A patch of exposed methionine, phenylalanine and other nonpolar side chains, bordered by polar and charged groups, poses a double problem: a binder has to cover the greasy surface closely while compensating the polar groups that it shields from water. The patch in question lies on a DUF2007 domain-containing protein from Thiothrix, and the binder is a helical minibinder of 92 residues.

Target sequence: MMKRVYTSATPMMASFLHDVLENAGIRCILKNYFLSGGTGELPVNETWPELWVQEADETRALAVIRLTLEARTNAPDWTCPSCHERIEGQFQACWNCGYTAESA

Starting binder: SMYDVILRLVQKAKKEKTAAAIRRYLKKILAAIKELLSQVDPNSQAAADLRQIIEVVTTIIRFDGTEEEELLYFRTALDIIEREIKRIEANQ

All structures, and all verdicts on whether a swap strengthens, weakens or maintains binding, are computed rather than measured. Each trial alters the baseline, meaning the best design so far, and is compared with it.

Trial 1 makes the swap R83T in helix 4 and gives a predicted loss. R83 hydrogen-bonds to target S15, whereas the variant cannot be placed reliably on the target. Threonine is probably too short to reach the same partner.

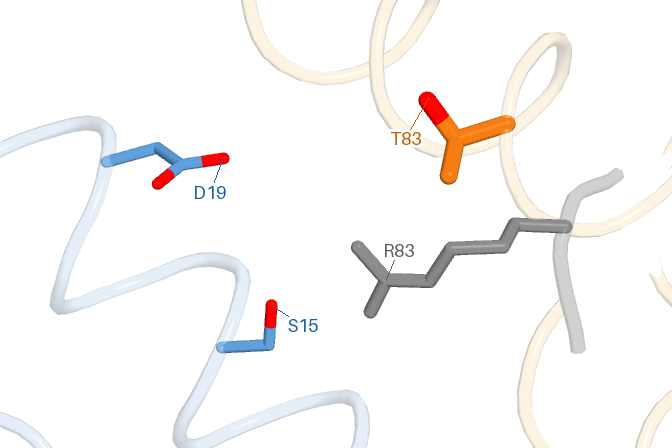
R83T, with the old side chain in gray, the new one in orange and target S15 and D19 in blue. Each close-up shows one of several predicted models, with close polar atoms joined by dashes; a bond that most other predictions lack is treated as absent in the text.

In trial 2, Q52V in helix 3 is computed to be unfavorable. Q52 lies against target T10 and M12 and hydrogen-bonds to the M12 backbone. A valine side chain cannot make that bond, which may be why no dependable binding mode emerges.

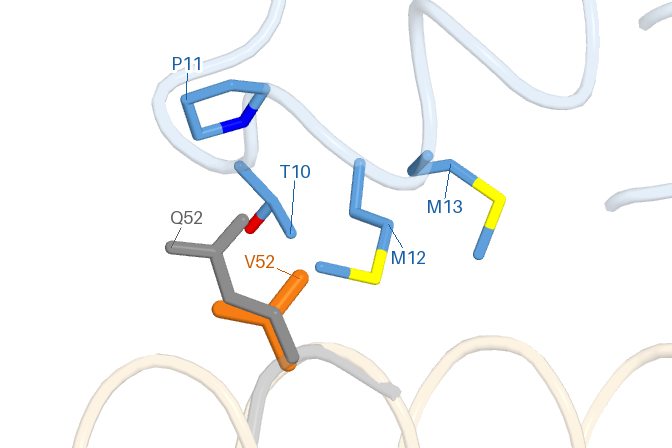
Q52V overlaid on the baseline pose, beside target T10, P11, M12 and M13.

Trial 3 combines F63Y, in the loop after helix 3, with L72R in helix 4, and the variant is predicted to bind more weakly. In the baseline, F63 touches target L67, and L72 rests on target N23 and A24. Both swaps make a nonpolar contact residue more polar, but the resulting complex is uncertain and neither can be singled out.

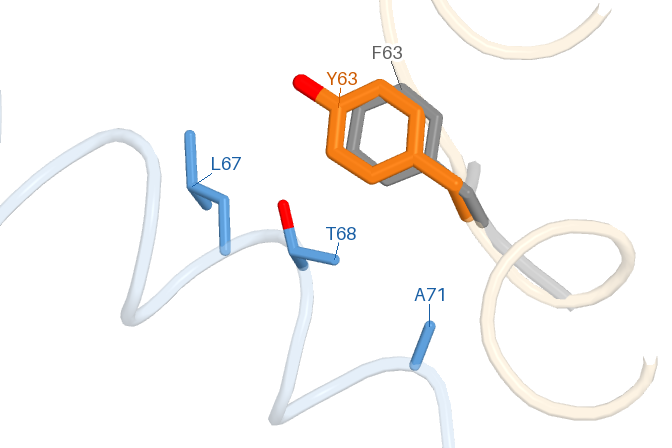
F63Y overlaid on the baseline pose, near target L67, T68 and A71.

L30V in helix 2, trial 4, is predicted to be tolerated. Neither side chain keeps a steady hold on the target, consistent with a conservative change outside the interface. Like any neutral swap here, it is not carried forward.

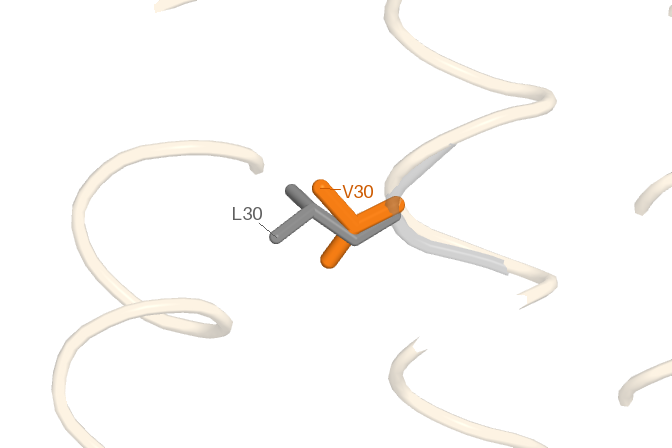
L30V, with no target residue close enough to be drawn.

For K28V in helix 2, trial 5, the predicted effect is negative. K28 only grazes target W95, and the variant has no well-defined placement, so the contacts do not explain the result. Valine's low helix propensity is one possible cause.

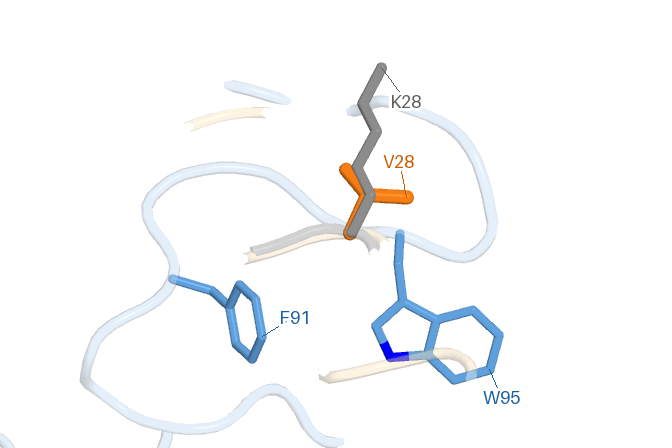
K28V overlaid on the baseline pose, with target F91 and W95.

Trial 6, I61A in helix 3, leaves predicted binding about unchanged. I61 brushes target Q90 and F91, and alanine still brushes F91. Elsewhere, binder R23 gains contact with target F91 and W95, and binder R24 with W95. The larger side chain appears to add little at this edge.

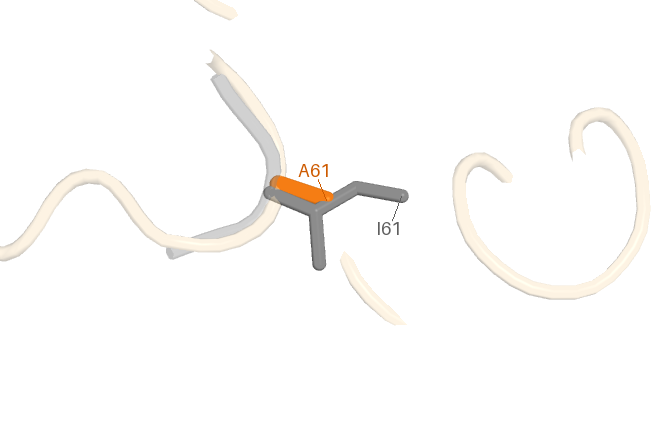
I61A, with no target residue within drawing range.

Trial 7 pairs L26Y in helix 2 with R62Q in helix 3 and is computed to be neutral. Position 26 has no lasting target contact in either form. R62 hydrogen-bonds to the backbone of target A71 and lies against target A71, R72 and Q90, while glutamine only skims R72. The binder shifts, its E55 leaving target T10 for M13 and its A77 meeting target F16. Relief of the repulsion between R62 and target R72 may offset the lost contacts.

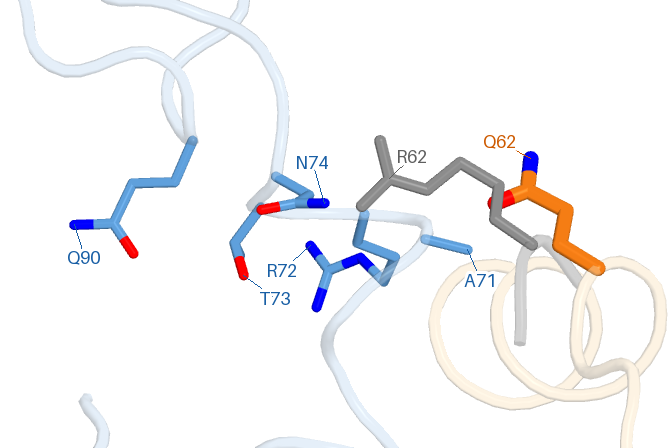
R62Q near target A71, R72 and Q90.

In trial 8, K27F and K34Y, both in helix 2, bring neither a predicted gain nor a loss. Position 27 moves from target F91 to A93, and position 34 trades a faint touch on target E88 for packing against W95. Binder E55, T58 and L72 also pick up target M13, F91 and V20, respectively. These added contacts yield no net benefit, and the starting design remains the baseline.

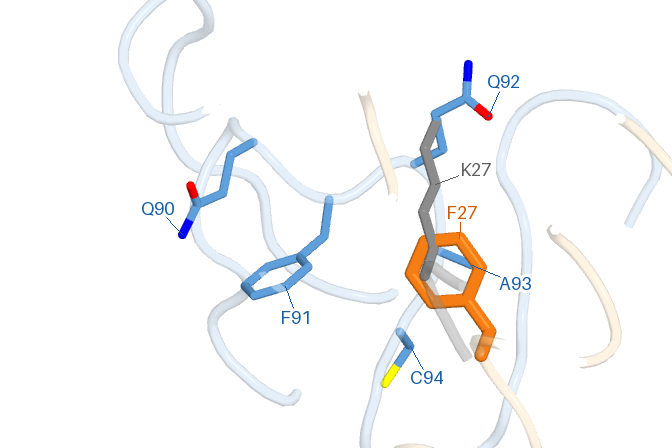
K27F beside target Q90 through C94, including F91 and A93.

Y73I in helix 4, trial 9, is predicted to be advantageous. Y73 contacts target F16, V20 and T68 and hydrogen-bonds to T68. Isoleucine keeps the packing against V20 and T68, gives up the rest, and the binder repositions. A compact aliphatic group may let the helices seat better, outweighing the lost bond. Y73I enters the baseline.

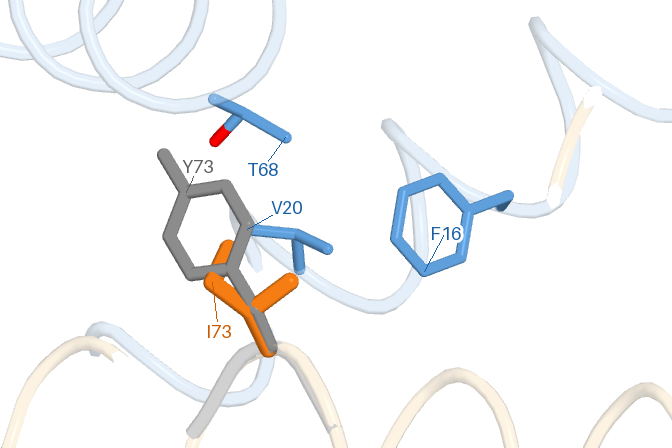
Y73I with target F16, V20 and T68, the old binder overlaid on the new pose.

Trial 10 introduces V56F in helix 3, with a large predicted loss. V56 nestles among target M12, M13 and F16, at the center of the nonpolar patch. The variant finds no convincing fit, suggesting that a phenyl ring overfills this space.

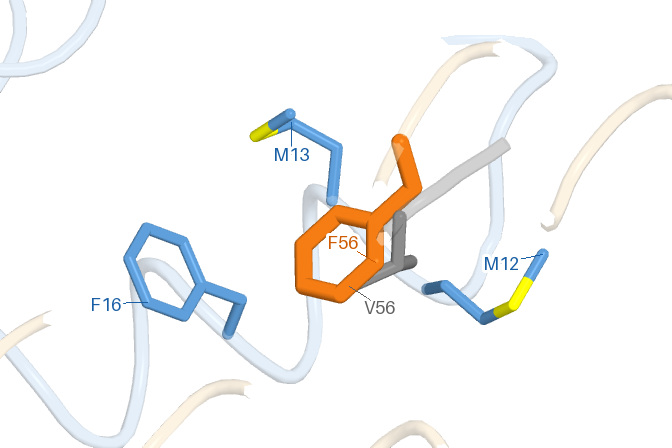
V56F among target M12, M13 and F16.

Q52L, trial 11, is predicted to be severely damaging. The glutamine's contacts with target T10 and M12 give way to a complex that cannot be modelled with confidence. Leucine is close to glutamine in size, so the missing amide and its bond to the target backbone are the likelier cause.

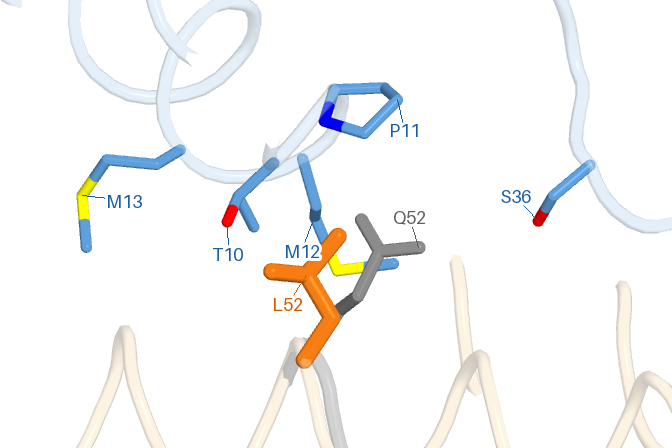
Q52L overlaid on the baseline pose, with target T10 through M13 and S36.

Trial 12 joins V56F with the loop swap F63K and is computed to be strongly unfavorable. In the baseline, V56 meets target M12, M13 and F16, and F63 covers target L67 and T68; the variant's contacts are unresolved. Because V56F alone causes a large predicted loss, little can be concluded about the lysine.

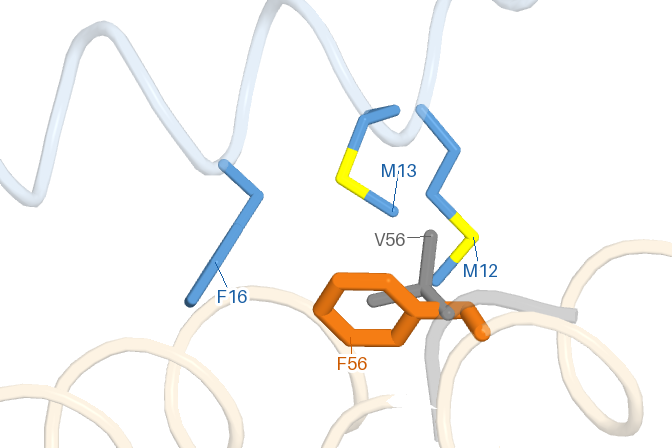
V56F in the double variant, with target M12, M13 and F16.

With I60V in helix 3, trial 13, the design is predicted to bind more tightly. Both residues press against target F16, and elsewhere binder E55 loses its hydrogen bond to target T10. The contacts offer no clear explanation, though removing a methylene may ease the fit around the ring. I60V joins Y73I in the baseline.

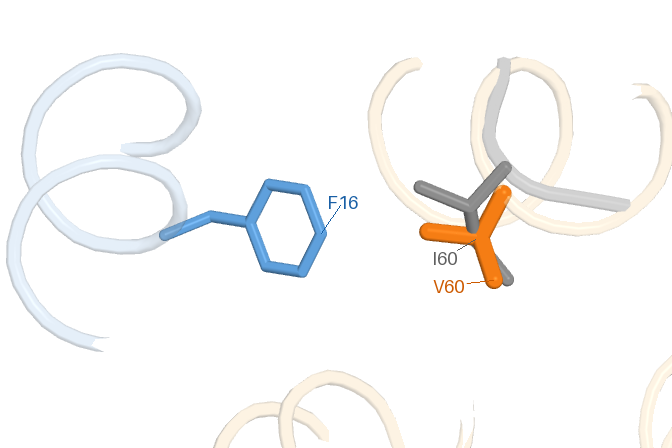
I60V against target F16, the old binder overlaid on the new pose.

In trial 14, the predicted effect of Q52I is strongly negative. Q52 again supplies packing against target T10 and M12 and the bond to the M12 backbone, and without it no reliable arrangement appears. Valine, leucine and isoleucine all fare poorly here despite their different shapes, which points to a need for the polar amide.

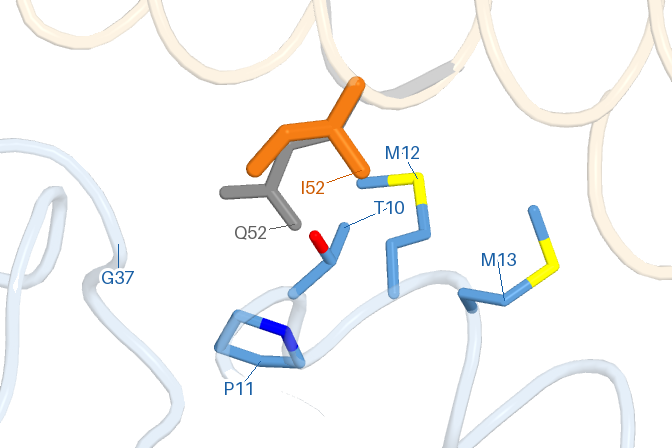
Q52I overlaid on the baseline pose, with target T10 through M13 and G37.

Trial 15, I80F in helix 4, is predicted to be tolerated. I80 touches target F16, and phenylalanine reaches target M12 as well. Binder D49 gains contact with M12 and binder A77 with F16, but binder V56 loses M12. The ring seems to redistribute packing without improving it, and I80 stays.

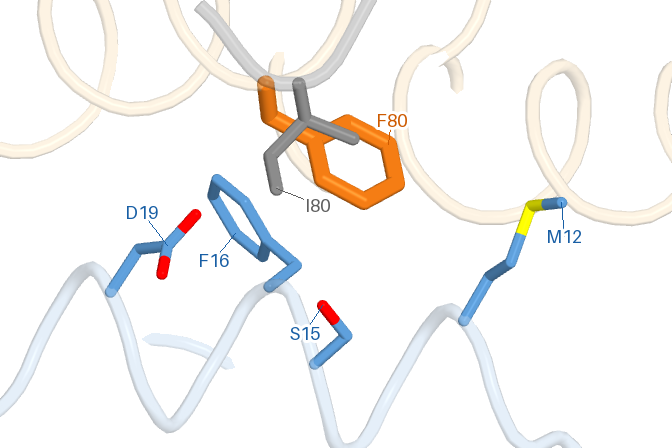
I80F near target M12, S15, F16 and D19.

Trial 16 combines I53L in helix 3 with F63V in the loop, for a predicted gain. Position 53 still meets target M12, and position 63 still meets target L67 and T68. Binder A20, R23 and R24 in helix 2 now close around target W95, while binder I73 leaves target V20. The reshaped side chains may allow helix 2 to settle against the target, although the benefit cannot be assigned to either swap alone. Both are carried forward.

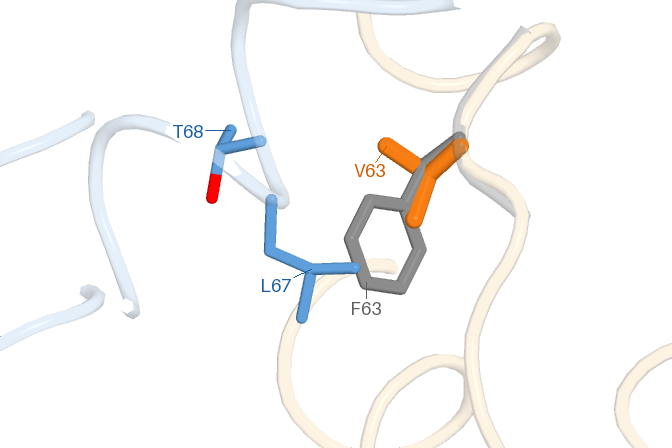
F63V with target L67 and T68, the old binder overlaid on the new pose.

D49S in helix 3, trial 17, has essentially no predicted effect. D49 makes only glancing contact with target M12 and S36, and serine with M12, as expected of a peripheral position. The bond from binder R83 to target S15 also disappears, so that bond alone may not explain the result for R83T. The baseline keeps D49.

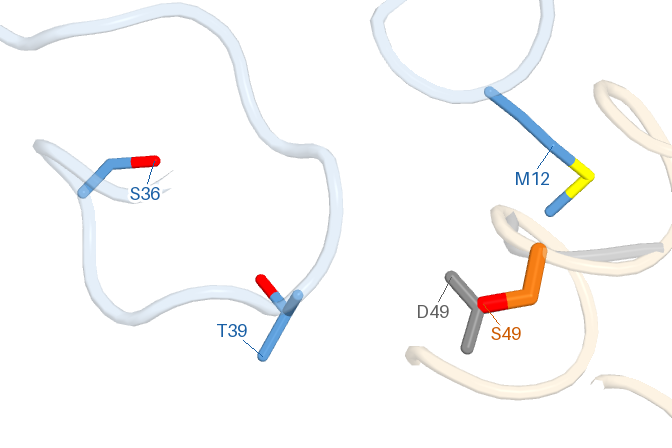
D49S near target M12, S36 and T39.

In trial 18, the loop swap V63Y is computed to be unfavorable. Tyrosine contacts target L67 and T68 as valine does, and binder R62 gains a salt bridge to target E88 and contact with target F91. However, binder A20, R23 and R24 all let go of target W95. The bulkier residue may tilt the binder enough to disengage helix 2, and V63 is retained.

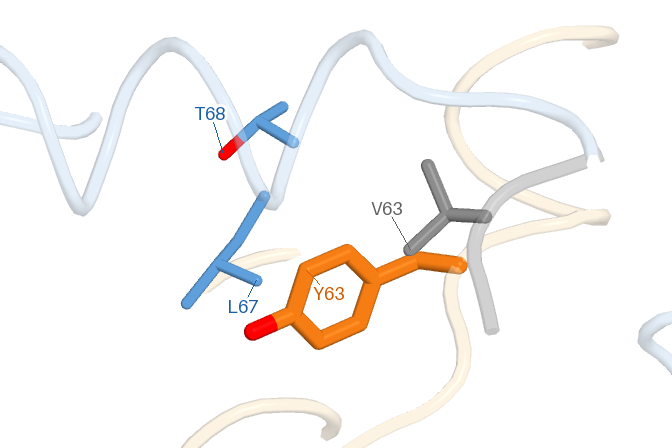
V63Y beside target L67 and T68.

The best design overall is that of trial 16, which carries I53L, I60V, F63V and Y73I. It is predicted to bind far more tightly than the starting design, and its interface is modelled with confidence.

Final binder: SMYDVILRLVQKAKKEKTAAAIRRYLKKILAAIKELLSQVDPNSQAAADLRQLIEVVTTVIRVDGTEEEELLIFRTALDIIEREIKRIEANQ

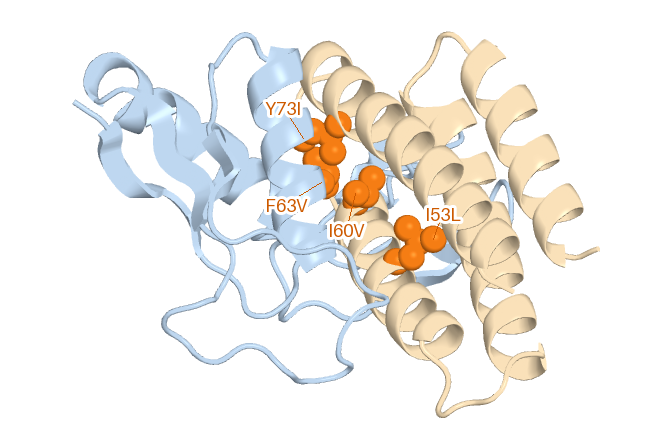
The final complex, with the target in pale blue, the binder in pale orange and the side chains changed by I53L, I60V, F63V and Y73I as orange spheres.

For this target, the predictions favor a core of modestly sized aliphatic side chains. Binder L53, V56, V60 and I80 together cover the patch formed by target M12, M13 and F16, while binder V63 and I73 cover target L67 and T68. Valine is preferred to phenylalanine at position 56, to isoleucine at 60 and to tyrosine at 63, and isoleucine is preferred to tyrosine at 73. Position 80 accepts an aromatic ring but gains nothing from it.

Around that core, the predictions favor keeping glutamine at binder position 52, bonded to the backbone of target M12, and arginine at 83, which in the final model pairs with target S15 and D19. That model also has binder T76 hydrogen-bonded to target N23, binder R62 and K27 in salt bridges with target acidic residues, and helix 2 against target W95, though the trials do not establish their individual worth. The changes to avoid are an aliphatic residue at 52, aromatic bulk at 56, tyrosine at 63 or 73, threonine at 83 and valine at 28. Extra contacts at the rim do not by themselves improve predicted binding, and a close, uncrowded fit over the nonpolar patch appears to matter more.